# Designing against a TnsA endonuclease domain: a walk through the candidates

The target was the TnsA endonuclease N-terminal domain-containing protein from Nostocales, possibly one domain of a longer chain. TnsA proteins are known for cutting DNA during transposition.

Target sequence: MENDPEVLEYYYQLPPFKIQYKNAVGRNISHYHTPNFFVLRSTGAIWEEWKTVKALERLVLKYPGRYQKTETRHWHSLPEEAYAATYGLIYNICTNA

The binder was a 91-residue minibinder, and this was the first incumbent.

Starting design: MLLAKEIRRKVFGKYDVDIYAEYDPEERTIEIYIDVYVKGASERLQDELAARITRVVKRFLRNYNISIDIAMEFDPKKLILNIDIEINIKN

This is the structural model for those sequences.
């Protein structure tokens, strides 16, 4: 039986990081993002961003280069996920419905 | 809004700007829209403004768990740097 990952530490008031992507009409956007939490777990370190479903439905339309919805009711932020991966980290969008 | 006034004063005191702010209490979201009238907006200038905005916001809201999103887009035809700031407040 697998044990659940445990939270060892978490942080907020994080330093920002920069991503770049296209807006809906194809113009370049520089985006400076400060996530809600940085969470240290036994399984790894994760940036967590918390948004409501209502907010994500709006944001997918406003910033399609940043937010993507899958057919499984999950949202991704591919630019932030790619940024995190360059440091061996994970970026997750979490919802509180 | 006091936060938007603080940003104007500390970050944009020497710039010609229009600033508009709103708060959605249901989503606990602050939106601040800034149009900066400039002849150019290098990546270095955008990075510096973003760092200054982030510093002001974090100090103003230092006792809260927040996320900050600053999207910047320069329109070279209108000579306007559009800045869209979204702040989500948790607990």
């Amino acid at each position: 039986m697998e044990n659940d990952p445990e939270v060892l530490e978490y942080y907020y008031q994080l330093p920002p990081f920069k991503i770049q992507y296209k807006n809906a009409v194809g113009r370049n956007i520089s985006h400076y993002h400060t996530p809600n939490f940085f969470v240290l777990r036994s399984t790894g370190a994760i940036w967590e961003e918390w948004k409501t479903v209502k907010a994500l439905e709006r944001l997918v339309l406003k910033y399609p280069g940043r937010y993507q919805k899958t057919e499984t009711r999950h949202w991704h932020s591919l630019p932030e996920e790619a940024y995190a991966a360059t440091y061996g980290l994970i970026y997750n969008i979490c919802t509180n419905a | 809004m006091l936060l938007a006034k603080e940003i104007r004063r500390k970050v944009f005191g020497k710039y010609d700007v229009d600033i508009y702010a709103e708060y959605d209490p249901e989503e606990r979201t602050i939106e601040i829209y800034i149009d900066v009238y400039v002849k150019g907006a290098s990546e270095r200038l955008q990075d510096e403004l973003a760092a200054r905005i982030t510093r002001v916001v974090k100090r103003f809201l230092r006792n809260y768990n927040i996320s900050i999103d600053i999207a910047m887009e320069f329109d070279p035809k209108k000579l306007i740097l559009n800045i869209d700031i979204e702040i989500n407040i948790k607990n």

Everything here, structures and binding effects alike, was calculated by computer; nothing was measured at the bench.

The starting design sat with its strand 3 alongside a target strand. Binder residues Ile68, Ile70 and Met72 paired backbone to backbone with target Thr34, Tyr32 and Ser30. Helix 2 lay across target Lys18 and Tyr32, with binder Glu43 and Asp47 both forming salt bridges to Lys18. Acidic binder residues in the first loop, strand 2 and strand 4 faced a basic target patch: Lys54, Arg58 and Lys62. Each candidate below changed the incumbent of its moment.

## Glutamate 27 to valine, serine 67 to threonine

This candidate carried glutamate 27 to valine and serine 67 to threonine, and its predicted effect was negative, so the incumbent stayed. In the loop, Glu27 had hydrogen-bonded to target Thr52 and packed against Thr52 and Lys54; Val27 packed on Lys54 and Ala55 instead. On strand 3, Ser67 had hydrogen-bonded to target Glu49, a contact Thr67 lost while resting on Pro35 and Asn36. Valine's inability to hydrogen-bond through its side chain may have contributed.

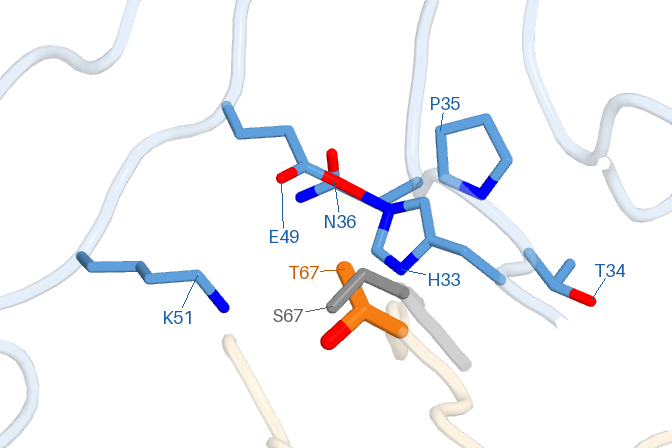
Close-up of serine 67 to threonine, old side chain gray and new one orange, with target residues including Pro35, Asn36 and Glu49 in blue. Dashes in these pictures mark polar contacts in a single prediction; the description keeps to bonds found in a majority of the models.

## Aspartate 47 to alanine, isoleucine 66 to valine, glutamate 86 to leucine

With aspartate 47 to alanine, isoleucine 66 to valine and glutamate 86 to leucine together, the predicted effect was neutral, and the incumbent was kept. On helix 2, Ala47 still packed on target Tyr32 but lost Asp47's hydrogen bonds there and its salt bridge to Lys18. Residue 66, on strand 3, made only slight contact either way. On strand 4, Glu86 had bridged to target Arg58, whereas Leu86 packed on Leu59. That new nonpolar contact perhaps offset some of the loss, but the contacts don't settle it.

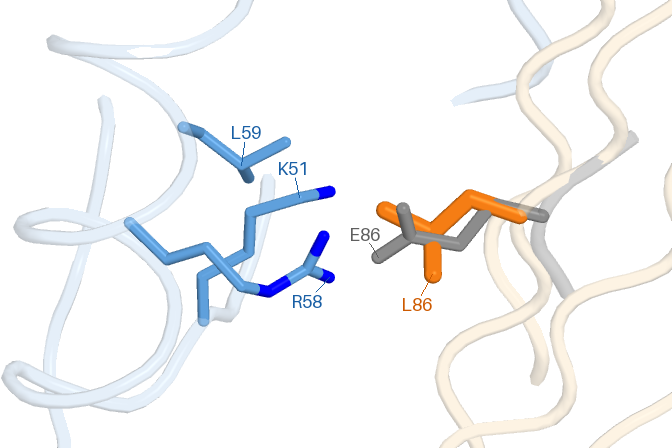
Close-up of glutamate 86 to leucine, with target Lys51, Arg58 and Leu59.

## Glutamate 43 to lysine, isoleucine 66 to phenylalanine, methionine 72 to serine

Glutamate 43 to lysine, isoleucine 66 to phenylalanine and methionine 72 to serine came as a set; the predicted effect was strongly negative, and the incumbent held. Glu43, on helix 2, had bridged to target Lys18, while Lys43 only grazed Gln20 and Ser30. On strand 3, Phe66 packed on target Gln13, and Ser72 kept its backbone pairing with Ser30 but lost Met72's packing on Tyr32. Swapping an acid for a base near Lys18 was probably costly, though the set hides each edit's share.

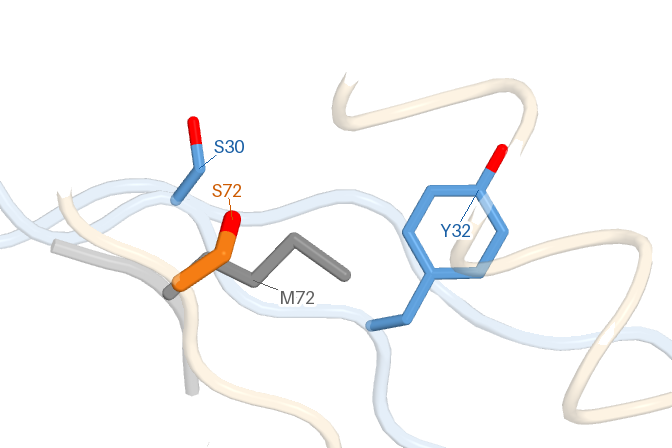
Close-up of methionine 72 to serine, with target Ser30 and Tyr32.

## Arginine 62 to glutamate, methionine 72 to isoleucine

Next came arginine 62 to glutamate and methionine 72 to isoleucine, for which the predicted effect was neutral; neither edit was carried forward. The loop residue at 62 only grazed target Gln13, before and after. On strand 3, Ile72 kept everything Met72 had: the backbone pairing with target Ser30 and the packing on Tyr32. Both side chains are nonpolar, which likely explains why that contact survived the swap.

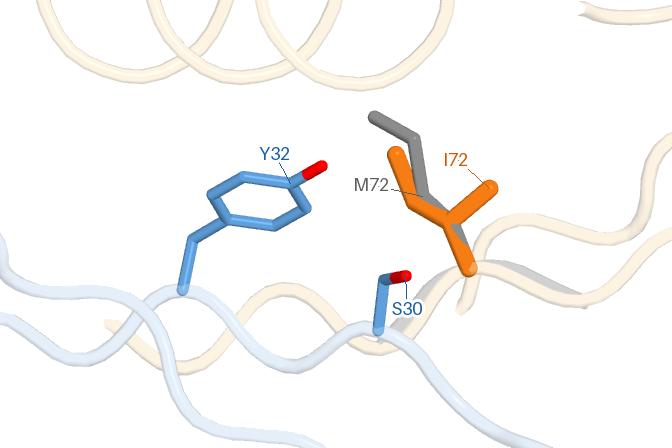
Close-up of methionine 72 to isoleucine, with target Ser30 and Tyr32.

## Glutamate 27 to lysine, glutamate 43 to lysine, tyrosine 64 to tryptophan

The candidate with glutamate 27 to lysine, glutamate 43 to lysine and tyrosine 64 to tryptophan had a strongly negative predicted effect, leaving the incumbent in place. The model found no placement it could trust, so there were no new contacts to read. Before the edits, loop residue Glu27 had touched target Thr52 and Lys54, Glu43 had bridged to Lys18, and loop residue Tyr64 had hydrogen-bonded to Gln13 through its backbone. Two acids near target lysines had become lysines themselves, and like-charge repulsion is a reasonable suspect.

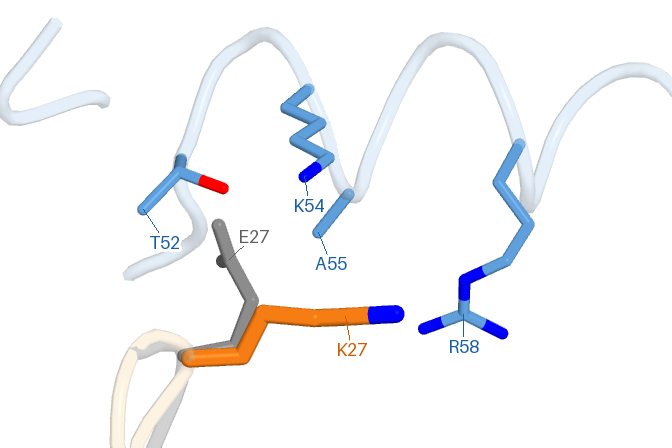
Close-up of glutamate 27 to lysine, the variant laid onto the earlier design's pose, with target Thr52, Lys54, Ala55 and Arg58.

## Glutamine 46 to phenylalanine, asparagine 82 to glutamate, lysine 90 to tyrosine

Glutamine 46 to phenylalanine, asparagine 82 to glutamate and lysine 90 to tyrosine had a positive predicted effect as a group, and all three entered the incumbent. On helix 2, Gln46 had only skimmed target Ser30 and Tyr32; Phe46 packed on both. On strand 4, Glu82 came lightly near target Arg27, where Asn82 had touched nothing steadily. Also on strand 4, Tyr90 kept Lys90's packing on target Trp50, added Asn36, and hydrogen-bonded to Trp50's backbone. The larger aromatic surfaces probably helped, but the edits were never separated.

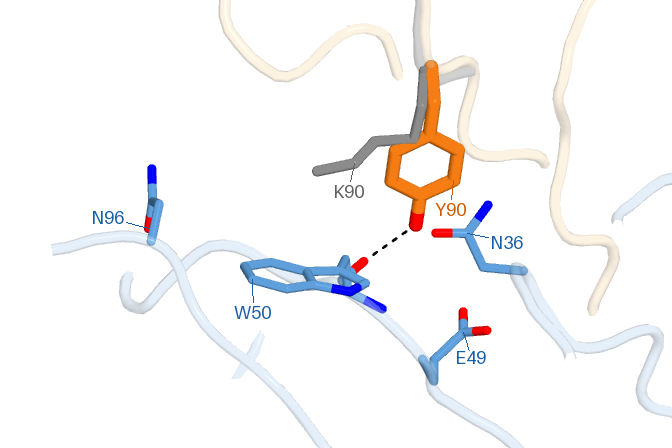
Close-up of lysine 90 to tyrosine, with target Asn36, Glu49, Trp50 and Asn96.

## Glutamate 31 to phenylalanine, phenylalanine 46 to glutamine, aspartate 69 to serine

Against this new incumbent, the candidate with glutamate 31 to phenylalanine, phenylalanine 46 to glutamine and aspartate 69 to serine was negative in predicted effect and was set aside. On strand 2, Phe31 packed on target Arg58 in place of Glu31's salt bridges to Arg58 and Lys62. Gln46 fell back to slight contact. On strand 3, Asp69 had bridged to target Lys51 and Arg66 and hydrogen-bonded to His31 and His33; Ser69 kept His33 and hydrogen-bonded to Arg66. Serine carries no charge, so the loss of both salt bridges may have weighed here.

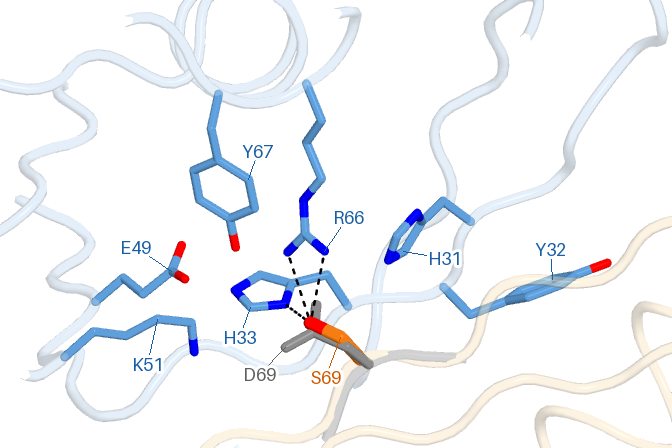
Close-up of aspartate 69 to serine, with target residues including His31, His33, Lys51 and Arg66.

## Phenylalanine 46 to valine, aspartate 75 to threonine, asparagine 88 to arginine

For phenylalanine 46 to valine, aspartate 75 to threonine and asparagine 88 to arginine, the predicted effect was again negative, and the incumbent stood. Val46 still packed on target Tyr32 but no longer on Ser30. On strand 3, Asp75 had bridged to target Arg27, which Thr75 merely brushed. On strand 4, Arg88 actually gained contact, packing on target Lys51 and hydrogen-bonding to Trp50's backbone. Uncharged threonine could not replace the salt bridge, a plausible part of the cost.

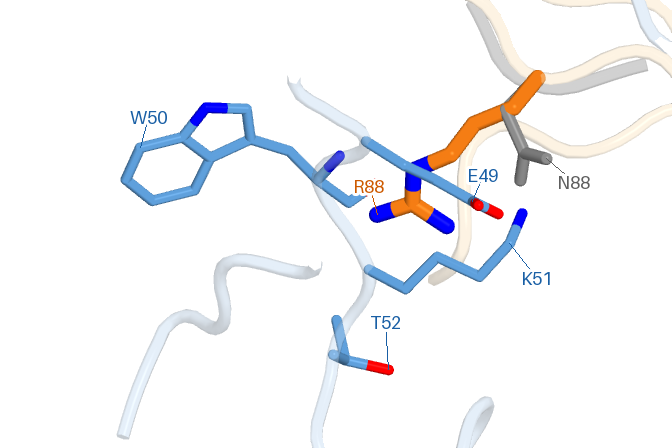
Close-up of asparagine 88 to arginine, with target Glu49, Trp50, Lys51 and Thr52.

## Glutamate 31 to phenylalanine, lysine 58 to glutamine

Glutamate 31 to phenylalanine returned, now paired with lysine 58 to glutamine; the predicted effect was positive, and both edits joined the incumbent. Phe31 again packed on target Arg58 and gave up the salt bridges to Arg58 and Lys62. Near the end of helix 2, Gln58 kept Lys58's hydrogen bond to the backbone of target Leu14 and added packing on Gln13. Glutamine can hydrogen-bond without a charge, which perhaps suited this polar spot, but the pair can't be split.

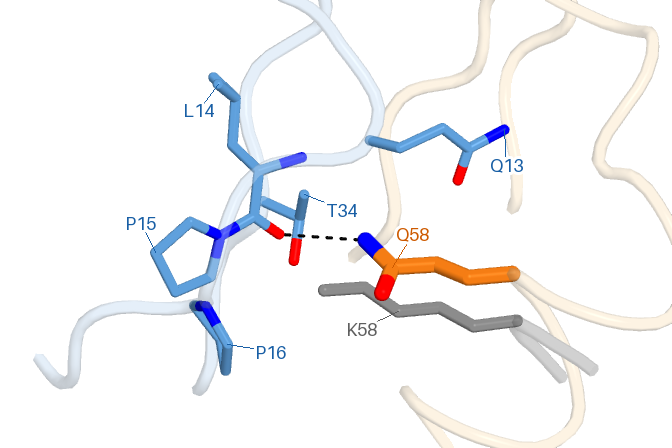
Close-up of lysine 58 to glutamine, with target Gln13, Leu14, Pro15, Pro16 and Thr34.

## Phenylalanine 46 to glutamine, glutamate 86 to aspartate

Phenylalanine 46 to glutamine, this time with glutamate 86 to aspartate, gave a negative predicted effect, and the incumbent was unchanged. Phe46 had packed on target Ser30 and Tyr32, and Gln46 once more made only slight contact with them. On strand 4, Glu86 had bridged to both Arg58 and Lys62 of the target, while Asp86 held only Arg58. Trading an aromatic ring for a polar chain beside Tyr32 probably did some of the harm.

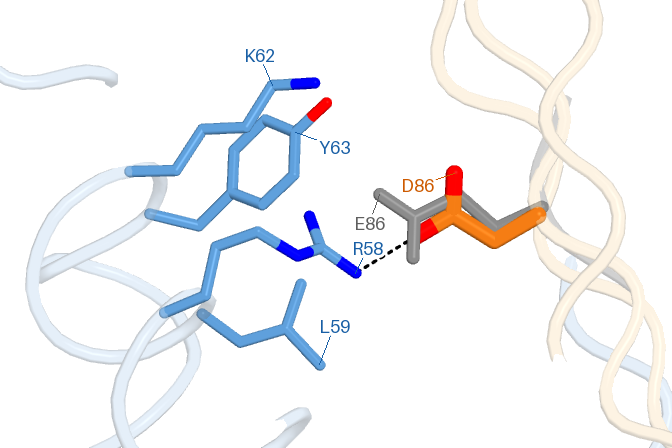
Close-up of glutamate 86 to aspartate, with target Arg58, Leu59, Lys62 and Tyr63.

## Arginine 52 to glutamate, aspartate 75 to leucine, lysine 77 to glutamate

A candidate combining arginine 52 to glutamate, aspartate 75 to leucine and lysine 77 to glutamate had a negative predicted effect, so the incumbent remained. Residue 52 on helix 2 and residue 77 in a loop had no steady target contact before or after. Asp75 had bridged to target Arg27, and Leu75 touched nothing steadily. Leucine has no charge to offer an arginine, which makes that loss the likeliest visible cause.

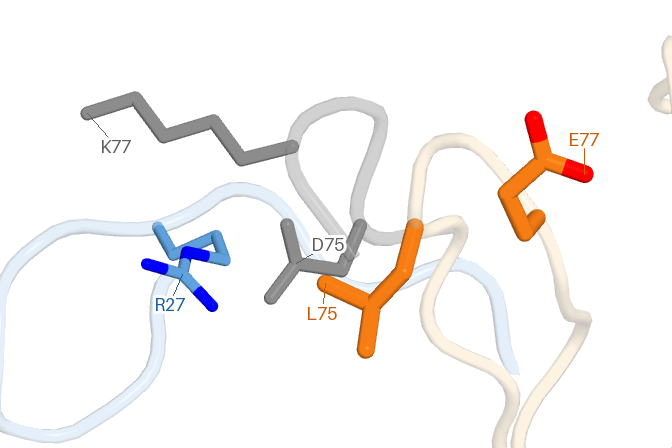
Close-up of aspartate 75 to leucine and lysine 77 to glutamate, with target Arg27.

## Glutamate 26 to arginine, aspartate 47 to threonine

Glutamate 26 to arginine and aspartate 47 to threonine followed, with a negative predicted effect and no change of incumbent. In the loop, Glu26 had bridged to target Lys54; Arg26 still packed there, now with like charges close together. Thr47 kept both hydrogen bonds to target Tyr32, one through its backbone, but lost the packing there and the salt bridge to Lys18. The reversed charge beside Lys54 likely hurt, though Thr47 may share the blame.

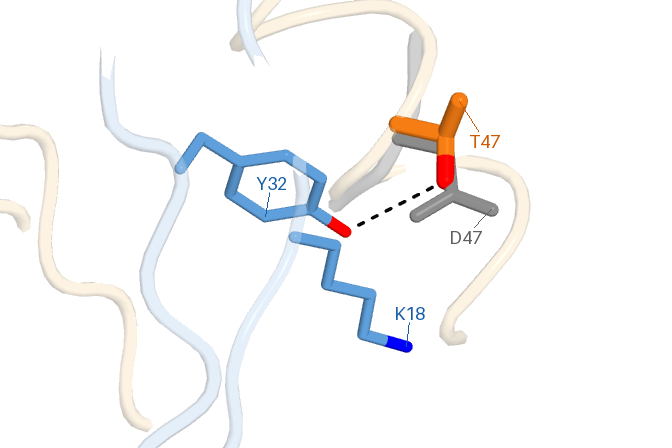
Close-up of aspartate 47 to threonine, with target Lys18 and Tyr32.

## Methionine 72 to isoleucine, glutamate 86 to lysine

When methionine 72 to isoleucine came back alongside glutamate 86 to lysine, the predicted effect was positive, and both became part of the incumbent. Met72 had by then only its backbone pairing with target Ser30; Ile72 kept that and packed on Tyr32. Lys86 gave up salt bridges to target Arg58 and Lys62 and just grazed Tyr63. Meanwhile, binder Glu26 now bridged to Arg58 and Glu27 to Lys62, which might have covered the loss. The contacts don't show why a lysine at 86 would be favorable in itself.

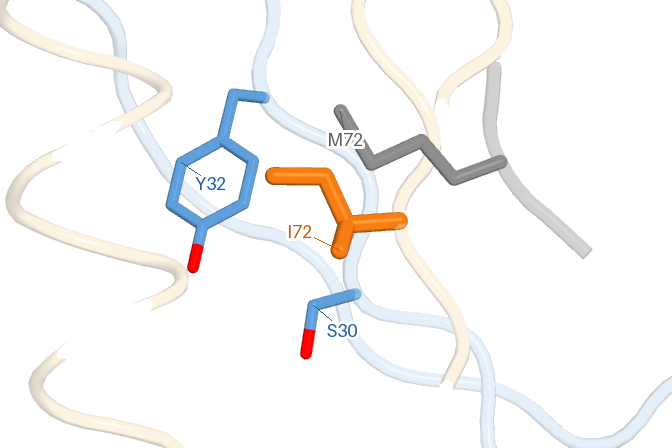
Close-up of methionine 72 to isoleucine, with target Ser30 and Tyr32.

## Aspartate 47 to serine, aspartate 69 to asparagine

Tested on that updated incumbent, aspartate 47 to serine with aspartate 69 to asparagine had a strongly negative predicted effect and was dropped. No trustworthy placement emerged, so only the old contacts can be discussed. Asp47 had bridged to target Lys18 and hydrogen-bonded to Tyr32. Asp69 had bridged to Arg66 and hydrogen-bonded to His31 and His33, despite sitting near the like-charged Glu80. Both edits removed a negative charge facing a basic target residue, a probable source of trouble.

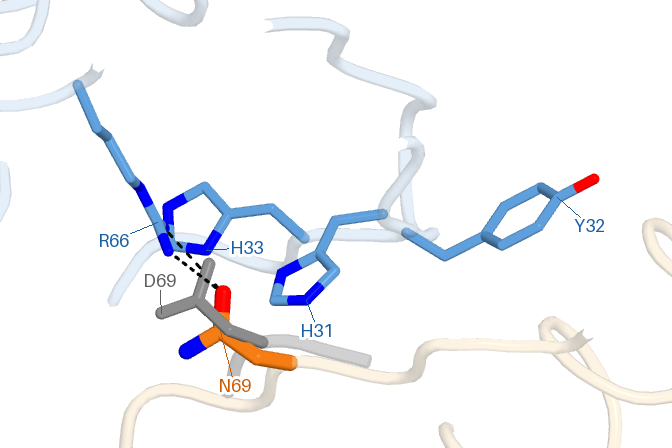
Close-up of aspartate 69 to asparagine, with target His31, Tyr32, His33 and Arg66.

## Isoleucine 66 to threonine, aspartate 69 to glutamine, glutamate 73 to aspartate

Three strand 3 edits, isoleucine 66 to threonine, aspartate 69 to glutamine and glutamate 73 to aspartate, brought a strongly negative predicted effect, and the incumbent survived. Again the model reached no dependable pose. Ile66 had hydrogen-bonded to target Asn36 through its backbone, Asp69 had held Arg66 and the two histidines, and Glu73 had bridged to Arg27 while packing on it and Ile29. Glutamine lacks the charge for Arg66, which may matter, but nothing here separates the three.

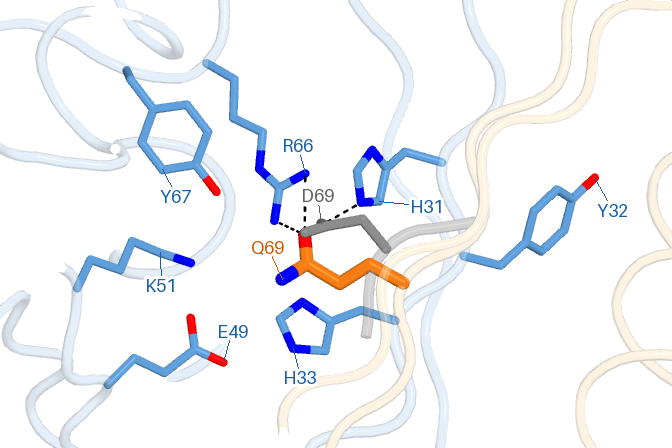
Close-up of aspartate 69 to glutamine, with target residues including His31, His33, Lys51 and Arg66.

## Glutamine 58 to phenylalanine, glutamate 73 to leucine

Glutamine 58 to phenylalanine plus glutamate 73 to leucine also had a strongly negative predicted effect, and the incumbent was retained. Phe58 still packed on target Gln13 but lost Gln58's hydrogen bonds, including the one to Leu14's backbone. Leu73 still packed on target Arg27, without the salt bridge. Both new side chains are nonpolar and could not replace those polar contacts, which fits the result without dividing it between them.

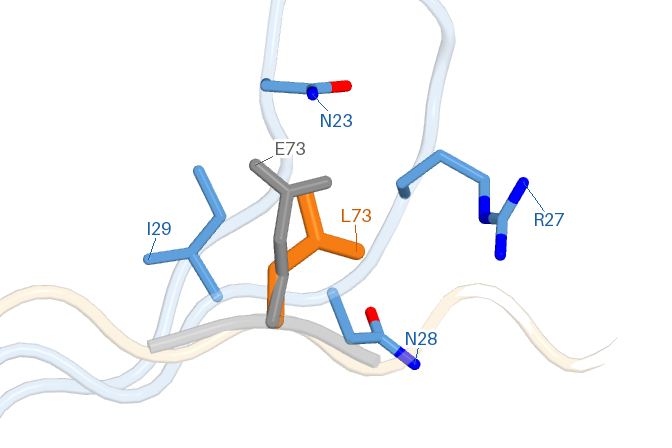
Close-up of glutamate 73 to leucine, with target Asn23, Arg27, Asn28 and Ile29.

## Arginine 28 to histidine, arginine 62 to asparagine

Arginine 28 to histidine and arginine 62 to asparagine had a neutral predicted effect, and the incumbent went on without them. On strand 2, Arg28 had barely reached target Thr52, and His28 made no steady contact. In the loop, residue 62 lightly touched target Gln13 in both versions. With so little contact at stake, a flat result is unsurprising.

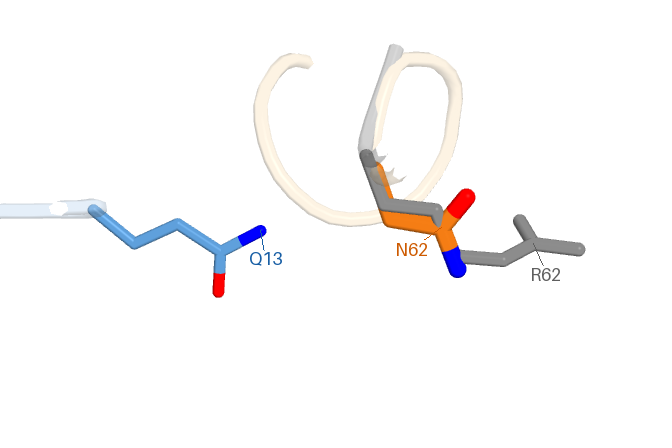
Close-up of arginine 62 to asparagine, with target Gln13.

## Glutamate 26 to lysine, alanine 50 to valine

The candidate with glutamate 26 to lysine and alanine 50 to valine had a strongly negative predicted effect and did not displace the incumbent. Glu26 had packed on and bridged to target Arg58; Lys26 only grazed it. On helix 2, residue 50 packed on target Tyr32 in both versions, but neighboring Asp47 lost its packing and backbone hydrogen bond there. A positive charge facing Arg58 is a likely problem, while the part played by the larger Val50 stays open.

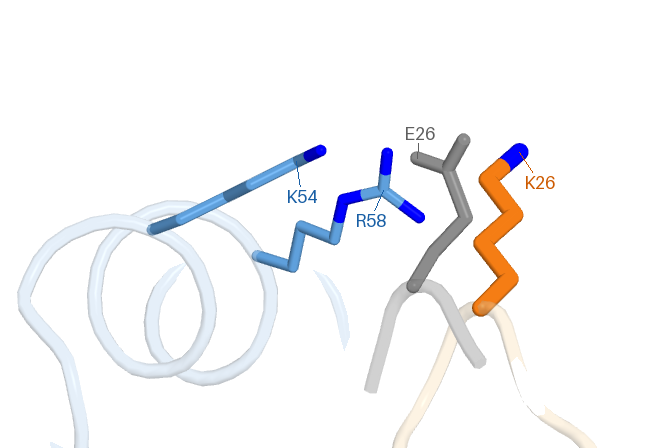
Close-up of glutamate 26 to lysine, with target Lys54 and Arg58.

## Glutamate 43 to aspartate, glutamine 58 to lysine, glutamate 82 to asparagine

Glutamate 43 to aspartate, glutamine 58 to lysine and glutamate 82 to asparagine had a strongly negative predicted effect, so the incumbent kept its place. The model offered no reliable pose. Glu43 had bridged to target Lys18 and hydrogen-bonded to Gln20 and Ser30, Gln58 had held Gln13 and Leu14, and Glu82 had only grazed Arg27. Aspartate keeps the charge but is shorter, so it may not have reached all of Glu43's partners.

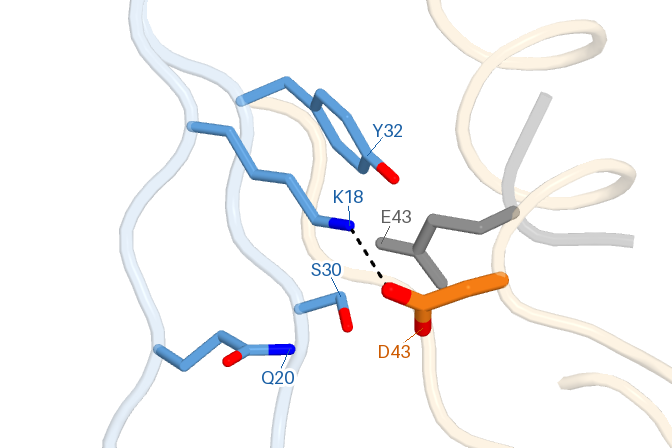
Close-up of glutamate 43 to aspartate, with target Lys18, Gln20, Ser30 and Tyr32.

## The design that stood at the end

The best design overall was the incumbent formed when isoleucine 72 and lysine 86 came in. It also carried Phe31, Phe46, Gln58, Glu82 and Tyr90, and its predicted effect relative to the starting design was strongly positive.

Final design: MLLAKEIRRKVFGKYDVDIYAEYDPEERTIFIYIDVYVKGASERLFDELAARITRVVQRFLRNYNISIDIAIEFDPKKLILEIDIKINIYN

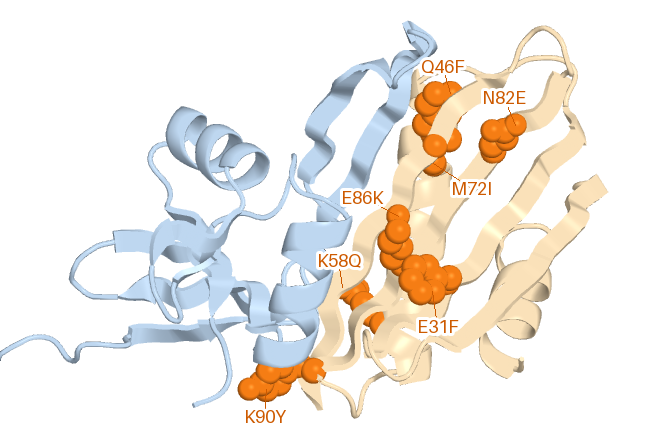
The whole final complex, target pale blue and binder pale orange, with side chains that differ from the start shown as orange spheres.

## What this target wants from a binder

The predictions favored a strand 3 that pairs with the target strand from Ser30 to Thr34, with a nonpolar side chain at 72 to cover Tyr32. Along that strand, they favored acids: Asp69 by Arg66 and the histidines, and Glu73 and Asp75 by Arg27. Every replacement tried at these three positions sat in a losing candidate, though always with other edits.

On helix 2, they favored Glu43 for Lys18, an aromatic at 46 over Tyr32, and glutamine at 58 for Gln13 and Leu14. Asp47 is less certain: alanine there came out neutral in one combination, while threonine and serine appeared in losing ones. In the first loop, acids at 26 and 27 suited the patch of Lys54, Arg58 and Lys62, and tyrosine at 90 suited Trp50.

What to avoid, on this evidence, is lysine or arginine at 26, 27 or 43, and uncharged side chains at 69 or 75. Charge alone is not a complete guide, since lysine at 86 and phenylalanine at 31 each replaced an acid in a winning pair. Positions 28 and 62 touched the target little and appeared tolerant. Because the edits always came in groups, each of these lessons would be best tested one edit at a time.